The target was a winged helix-turn-helix transcriptional regulator from the Bacteroidota/Chlorobiota group, possibly one domain of the full protein: MRIFAKTDVEMDNVELNAKKLEQLASRLKAIAHPVRIAIIEMLSNDSRLSVTEIYQLLDIEQAAASHHLNIMKNKGILESRREGKKIFYSLQNESLSEIIQCVNKCKD

The starting binder was a 125-residue nanobody: QVQLVESGGGSVQAGGSLRLSCAASGNTDSLAFMGWFRQGPGKEREGVASIFRRNGRAYYTDSVKGRFTISQDNAKNTIYLQMNSLKPEDTAMYFCAGAKRFPPYGRDPSGYDYWGRGTQVTVSS

Folding the sequences together gives this model.
């Protein structure tokens, strides 16, 4: 059965790789916070925001925003780039923002 | 200081369509979020649709999903609400609102700083 899957199951041969599952769980845990969800939504659609813009838009303290941003960057959710004296954040990819949007469309 | 002016309200039969407009003037650079609220007779004001101006991400209350579309023209500092497949339950005064912040969970009127005077939408059966 292990060799099953040839042609048909192209499922990327991701025979559940424990490391990939752990990464997914870690990312889901990291976004399970209202502030972090909001950051993802603000950065969706290829948007970029500075740390200052993020904490001002959320009306939270700079230290709190930096804390969330650092966690999300370390989990591979965000990336950062220095441009002059400012550091800008963006999504590594749109997958999590699409998941959040899908959840928001679901009716209970 | 920001002024919001709605237009496009009116009367229509069920199943019909209307398009609302809201033009913002004044210090519009301070607006991060704009949206539509409505208040029916004897009801509390409820959020309908909103948009984050920076990236165009839109949000809708469940009862209008698939029927209403919010959009923006930032060059004109204007948002629109295209309302299709209107139902008598959509009858309400519709208010344009604006916020300086990103209002997480964005259906609470208290998160909005600026309000228009409203435009009436009436849907007859």
């Amino acid at each position: 059965m292990r060799i099953f899957a040839k042609t048909d199951v192209e499922m990327d041969n991701v025979e559940l790789n424990a490391k990939k599952l752990e990464q997914l769980a870690s990312r889901l845990k990291a976004i399970a916070h209202p502030v972090r969800i909001a950051i993802i939504e603000m950065l969706s659609n290829d948007s970029r925001l500075s740390v200052t813009e993020i904490y001002q838009l959320l009306d939270i303290e700079q230290a709190a925003a930096s804390h969330h941003l650092n966690i999300m960057k370390n989990k591979g959710i965000l990336e950062s780039r220095r441009e002059g004296k400012k550091i800008f954040y963006s999504l590594q990819n749109e997958s999590l923002s699409e998941i959040i949007q899908c959840v928001n469309k679901c009716k209970d | 200081q920001v002024q919001l002016v709605e237009s496009g309200g009116g009367s229509v039969q069920a199943g019909g369509s209307l398009r609302l407009s809201c033009a913002a003037s004044g210090n519009t650079d301070s607006l991060a979020f704009m949206g539509w609220f409505r208040q029916g007779p004897g009801k509390e004001r409820e959020g309908v649709a909103s948009i984050f101006r920076r990236n165009g991400r839109a949000y809708y209350t469940d009862s209008v999903k698939g029927r209403f579309t919010i959009s923006q023209d930032n060059a004109k500092n204007t948002i629109y609400l295209q309302m299709n497949s209107l139902k008598p339950e959509d009858t309400a005064m519709y208010f344009c609102a604006g916020a300086k912040r990103f209002p997480p969970y964005g259906r609470d009127p208290s998160g909005y700083d600026y309000w228009g005077r409203g435009t009436q939408v009436t849907v007859s059966s």

The site took in helical target residues, among them A38, E41, M42 and L57, and the loop residues S44, N45 and D59. Numbering here is sequential along each chain, not by an antibody scheme. All structures and outcomes were computed, so a prediction rather than an assay decided how each variant fared.

In the starting model, the binder's F52 (CDR2) and F102 (CDR3) both lay against target M42 and L57, while its N55 hydrogen-bonded to the target's stretch from E41 to N45. Binder R57 and Y59 met target E41, and binder R54 and R101 formed salt bridges with target E53 and D59, respectively.

With Y105I in place, predicted binding stayed about level. The CDR3 tyrosine had rested on target P34, whereas isoleucine found no steady partner, and binder R57 also stopped packing against target E41. Neither contact appeared to matter much, and the starting design was kept.

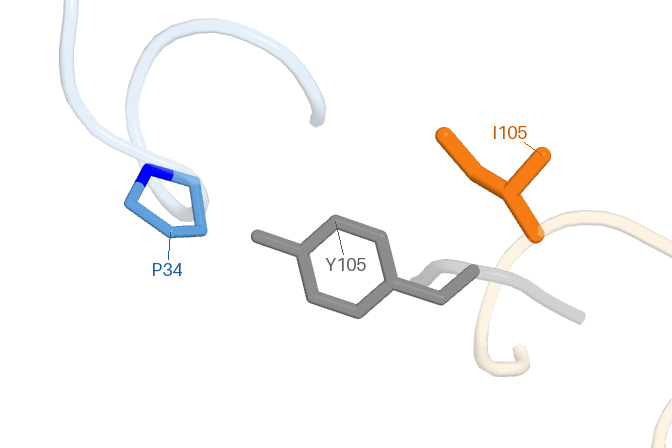
Y105I near target P34, with the old side chain in gray, the new one in orange and target residues in blue. Only one of the repeated predictions is pictured each time, with dashes for its possible hydrogen bonds; a bond that most other predictions lack is treated as absent in the text.

The variant carrying F52Y, F102M and Y105M was predicted to bind far less strongly than the starting design. It could not be placed on the target with confidence. The substitutions added a hydroxyl to the ring lying on target M42 and L57, and put flexible methionines in place of the rings on target A38 and P34. Disturbing the nonpolar core was a plausible cause, though no single substitution could be blamed.

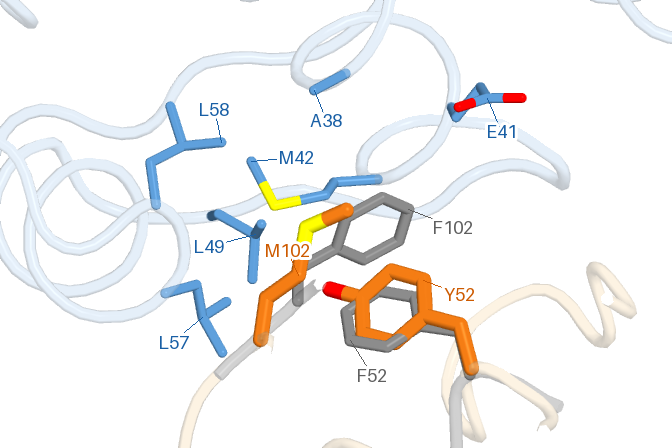
F102M and F52Y with target A38, E41, M42, L49, L57 and L58.

As for F52I alone, the binder ended up far worse in predicted binding. No reliable complex emerged. Isoleucine is hydrophobic too, but it is shorter and branches next to the backbone, so covering target M42 and L57 probably called for the reach and flat face of phenylalanine.

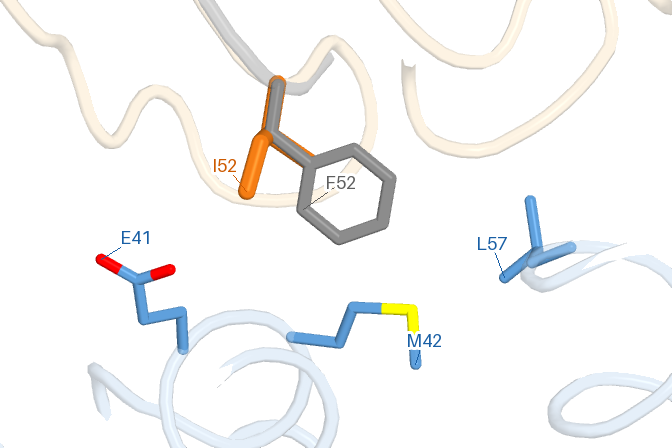
F52I, overlaid on the earlier design's pose, with target E41, M42 and L57.

With R54Y, R57I and Y59V, the binder ranked far below the starting design in predicted binding. Its position on the target became uncertain. Together these CDR2 substitutions removed the groups that had made a salt bridge to target E53 and hydrogen bonds to target S44 and E41. That may have been too much polar anchoring to lose at once, but the individual effects were not separable.

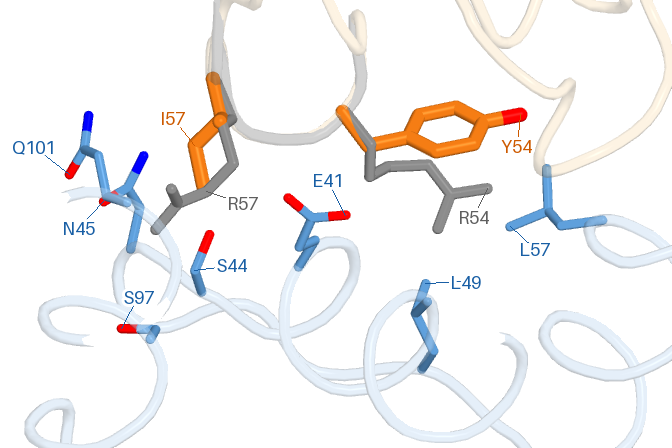
R57I and R54Y, overlaid on the earlier design's pose, with target E41, S44, N45, L49, L57, S97 and Q101.

Predicted binding improved after G56S, A58T and P103T. Binder G56 had only grazed target N45, and none of the new residues held a steady contact. Elsewhere, binder Y105 moved from target P34 to target N104, and binder R57 lost its hydrogen bond to target S44. The contacts did not explain the gain, although replacing a glycine and a proline could have altered the shapes of CDR2 and CDR3. All three substitutions were carried forward.

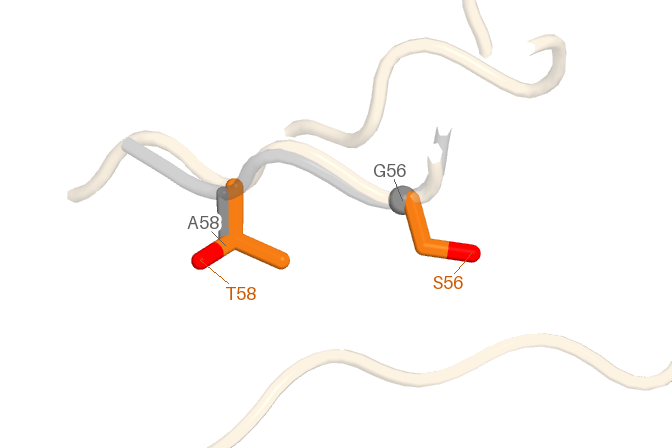
G56S and A58T, with no target residue close enough to be drawn.

With N55R, R57G and Y59S in place, predicted binding fell steeply. The model gave no trustworthy arrangement of the two proteins. Binder N55 had hydrogen-bonded to the target backbone at E41, M42 and S44, a close fit that a long arginine was unlikely to reproduce. Shrinking binder R57 and Y59 also took away a salt bridge and a hydrogen bond to target E41. Any of these losses could have contributed.

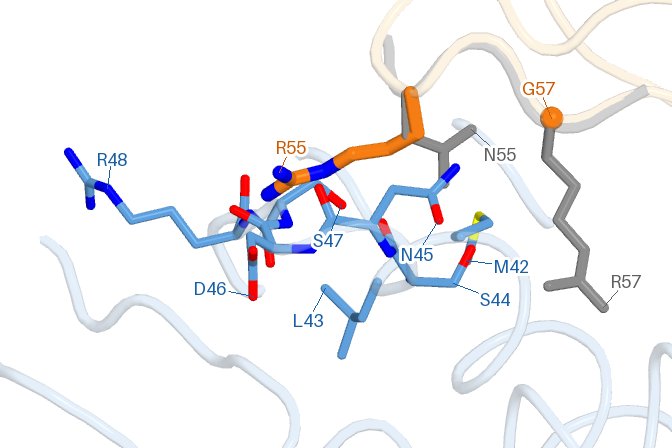
N55R and R57G, overlaid on the earlier design's pose, with target M42 through R48.

A variant combining F52I, R57L and F102W was expected to bind much less strongly than the best design so far. It had no dependable binding mode. Leucine could not keep the salt bridge to target E41, and tryptophan added bulk where F102 had fitted against target A38, E41, M42 and L57. Since F52I had been very damaging alone, the result said little about the other two.

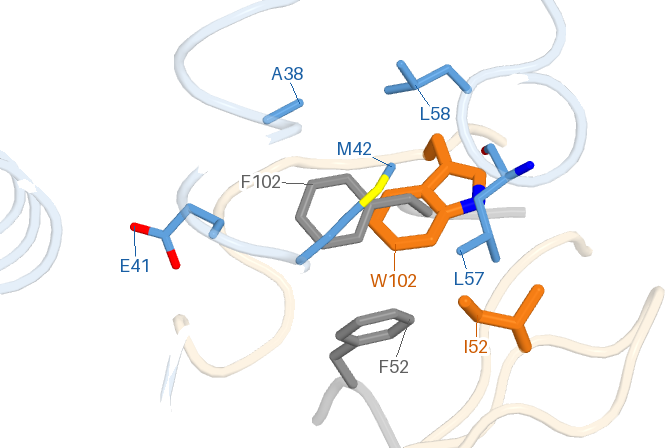
F102W and F52I with target A38, E41, M42, L57 and L58.

As for R54Y, P104W and G106M, the binder came out better in predicted binding. At binder position 54, the salt bridge to target E53 gave way to a ring lying on target L49 and L57. In CDR3, P104 had made no steady contact, but tryptophan reached target I37, A38 and E41, while M106 had no lasting partner. Binder R57 regained its hydrogen bond to target S44 but lost its packing on target E41 and a bond to the backbone of target S97. Framework K65 also let go of target N104.

The two new rings probably helped by burying more nonpolar surface, though this variant could not divide the credit. It did show that R54Y, earlier combined with R57I and Y59V, could be accommodated. All three substitutions were kept.

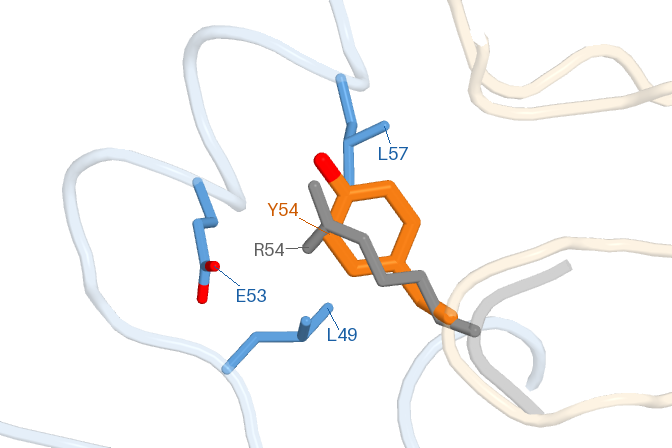
R54Y with target L49, E53 and L57.

With Y54T, the binder ranked far below the best design so far in predicted binding. Threonine left target L49 and L57 and only brushed target S47, and binder W104 lost its contact with target E41. This single substitution suggested that position 54 needed a side chain large enough to reach the two leucines.

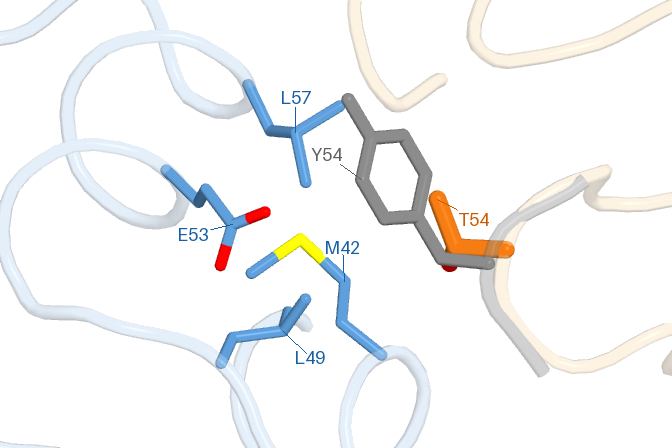
Y54T with target M42, L49, E53 and L57.

Predicted binding deteriorated sharply after F102M. The complex was no longer modelled with confidence. The phenylalanine had covered target A38, E41 and M42 while its backbone hydrogen-bonded to that of target L57. Methionine offers the same backbone groups and is also nonpolar, so the broad, rigid ring was probably what held this part of CDR3 in place.

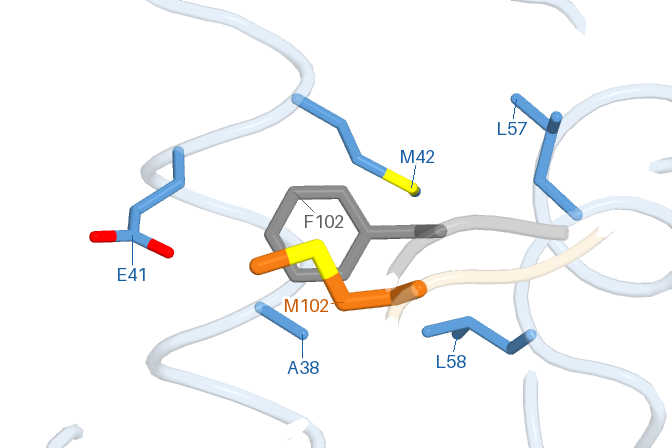
F102M with target A38, E41, M42, L57 and L58.

With R107L in place, predicted binding rose. Neither arginine nor leucine at this CDR3 position touched the target steadily, but binder F102 gained a contact with target L58. The effect was presumably indirect, perhaps a small resettling of the loop or the removal of a positive charge. The substitution was carried forward.

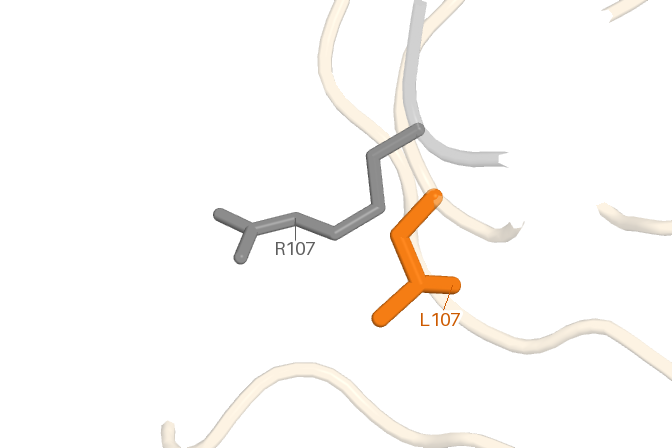
R107L, with no target residue close enough to be drawn.

The N55L variant was predicted to bind far less strongly than the best design so far. It could not be positioned reliably. Asparagine had bonded to the backbone of target E41, M42 and S44 and to the S44 side chain, and through its own backbone to target N45. Leucine is similar in size but has no side-chain donor or acceptor, which pointed to the amide's hydrogen bonds as the requirement at the end of this target helix.

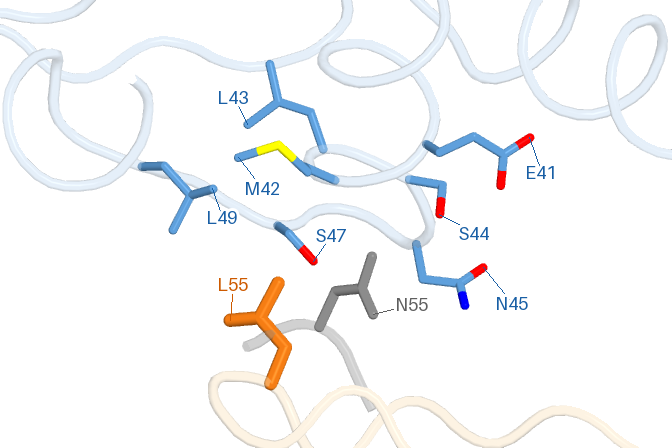
N55L with target E41 through N45, S47 and L49.

As for Y54F, the binder was expected to bind about as well as before. The tyrosine had by then been touching target E53 as well as L49 and L57, and phenylalanine kept just the leucines. Set beside Y54T, this suggested that the ring did the work and the hydroxyl added little. Tyrosine was retained.

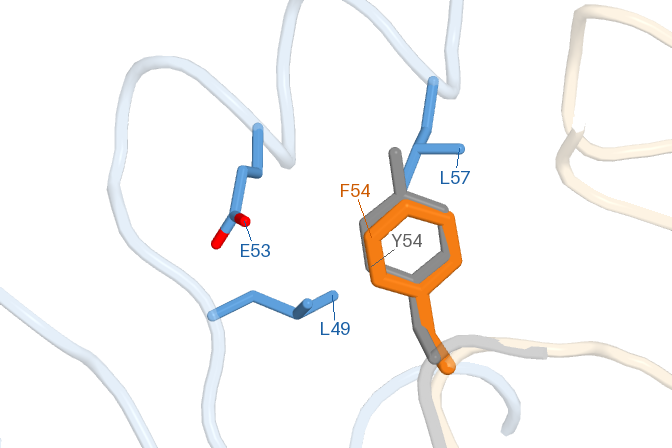
Y54F with target L49, E53 and L57.

With A32V, N55Y and F102E, the binder placed far below the best design so far in predicted binding. No convincing complex was obtained. In CDR1, A32 had only skimmed target L57. The likelier causes were a bulky ring replacing the N55 amide and a negative charge replacing F102, amid nonpolar residues and beside target E41. The effect of A32V remained unknown.

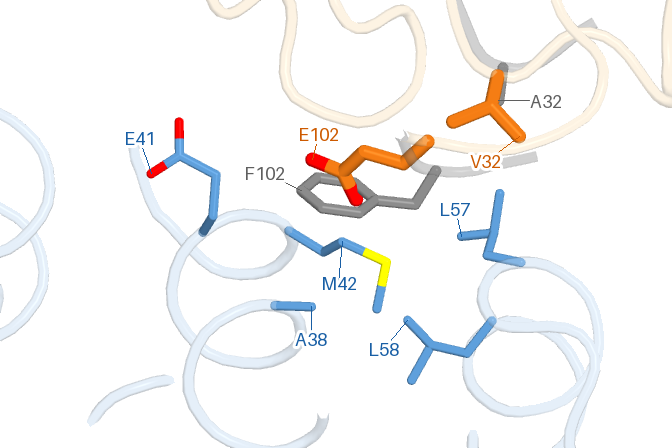
F102E and A32V, overlaid on the earlier design's pose, with target A38, E41, M42, L57 and L58.

Predicted binding worsened greatly after A32P, F52Y and Y54D. The binder's placement was uncertain. All three positions had bordered target L57. Aspartate removed the ring from target L49 and L57 and could have repelled target E53, the hydroxyl at binder position 52 may have suited its nonpolar surroundings poorly, and proline could have distorted CDR1. Their shares of the loss were unresolved.

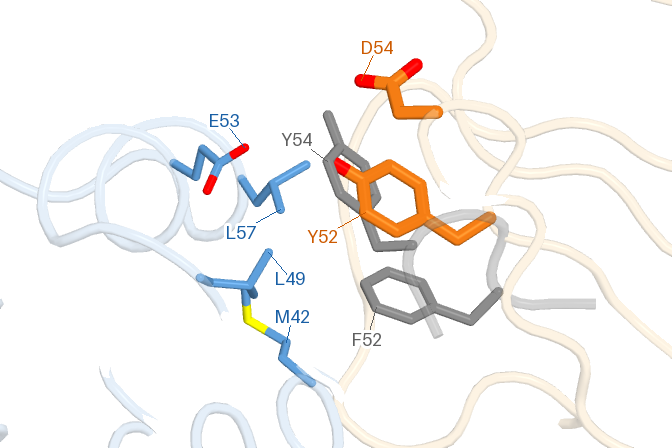
F52Y and Y54D with target M42, L49, E53 and L57.

With Y54K, W104L and M106R in place, predicted binding dropped a long way. Lysine still lay on target L49 and L57, but leucine made only glancing contact with target P34 and A38, where tryptophan had covered I37, A38 and E41. The new binder R106 formed a salt bridge with target E41, as did binder R57, which also regained its bond to the target S97 backbone. These added polar contacts apparently could not make up for the loss of two aromatic rings.

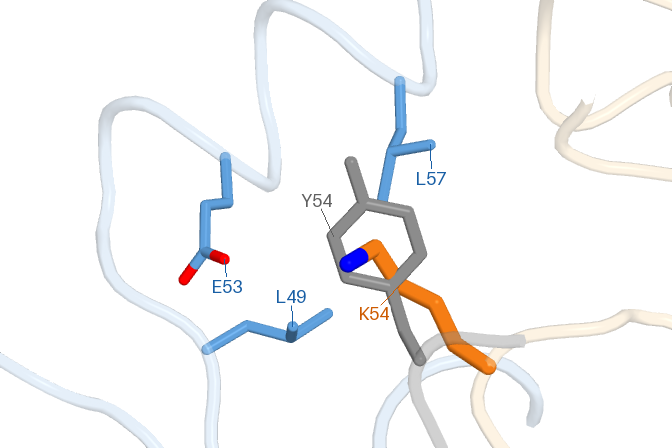
Y54K with target L49, E53 and L57.

The variant with F52L, Y59W and F102L was computed to bind much less strongly than the best design so far. It had no well-defined position on the target. Leucines replaced both central rings around target M42, and tryptophan removed the hydroxyl that had bonded to target E41. Although nothing was isolated, the result agreed with F52I and F102M in suggesting that hydrophobicity alone was not enough.

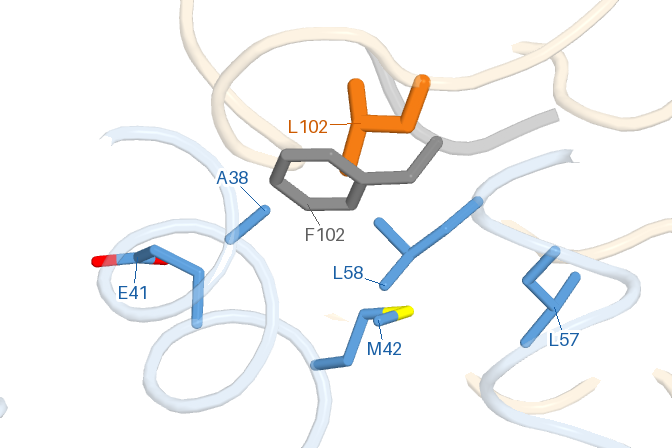
F102L with target A38, E41, M42, L57 and L58.

As for Y54P, S56G and W104L, the binder finished far worse in predicted binding. Proline kept only a faint contact with target L57, leucine merely grazed target P34, I37 and A38, and binder F102 lost target L58. Glycine skimmed target N45 much as serine had. The two missing rings were the likeliest explanation, though W104L had again come with a substitution at position 54, leaving its own cost unknown.

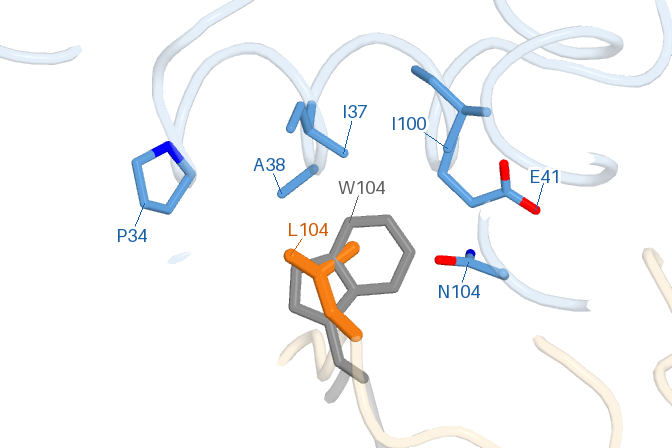
W104L with target P34, I37, A38, E41, I100 and N104.

With F52Y, S56N and F102V, the binder ranked far beneath the best design so far in predicted binding. The modelled complex was unreliable. Binder S56 had made only slight contact with target N45, so the changes over target M42 were the stronger suspects. Valine was probably too short to span the surface from target A38 to L58 as F102 had, and F52Y could not be judged separately.

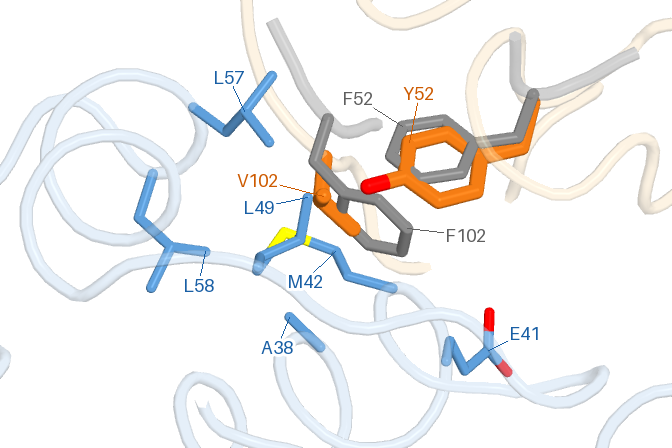
F102V and F52Y with target A38, E41, M42, L49, L57 and L58.

The best design overall carried R54Y, G56S, A58T, P103T, P104W, G106M and R107L. It was predicted to bind far better than the starting nanobody, with a confidently modelled interface.

Its sequence was: QVQLVESGGGSVQAGGSLRLSCAASGNTDSLAFMGWFRQGPGKEREGVASIFRYNSRTYYTDSVKGRFTISQDNAKNTIYLQMNSLKPEDTAMYFCAGAKRFTWYMLDPSGYDYWGRGTQVTVSS

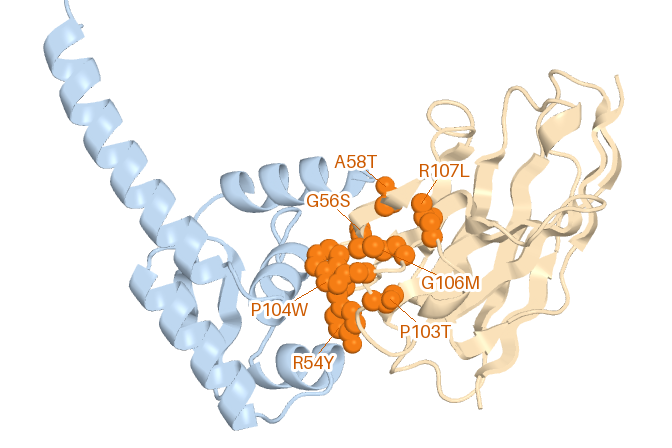
The final complex, with the target in pale blue, the binder in pale orange and side chains that differ from the start as orange spheres.

For this target, the predictions favored a cluster of aromatic side chains on its nonpolar helical surface. Phenylalanine was preferred at binder position 52, over target M42 and L57, and at 102, over target A38, E41, M42 and L58. Tyrosine or phenylalanine suited position 54, against target L49 and L57. Tryptophan at 104 extended the cluster to target I37, although its contribution was never isolated.

Among the polar contacts, the predictions most clearly favored asparagine at binder position 55, bonded to the target backbone around S44. The best design also kept binder R57 on target Q101, binder Y59 on target E41 and binder R101 on target D59, none of which was tested alone. Leucine was favored over arginine at binder position 107 despite making no steady contact. The changes to avoid, by these predictions, were swapping the central phenylalanines for aliphatic side chains, putting a small residue at 54, removing the amide at 55, and trading aromatic packing for extra salt bridges.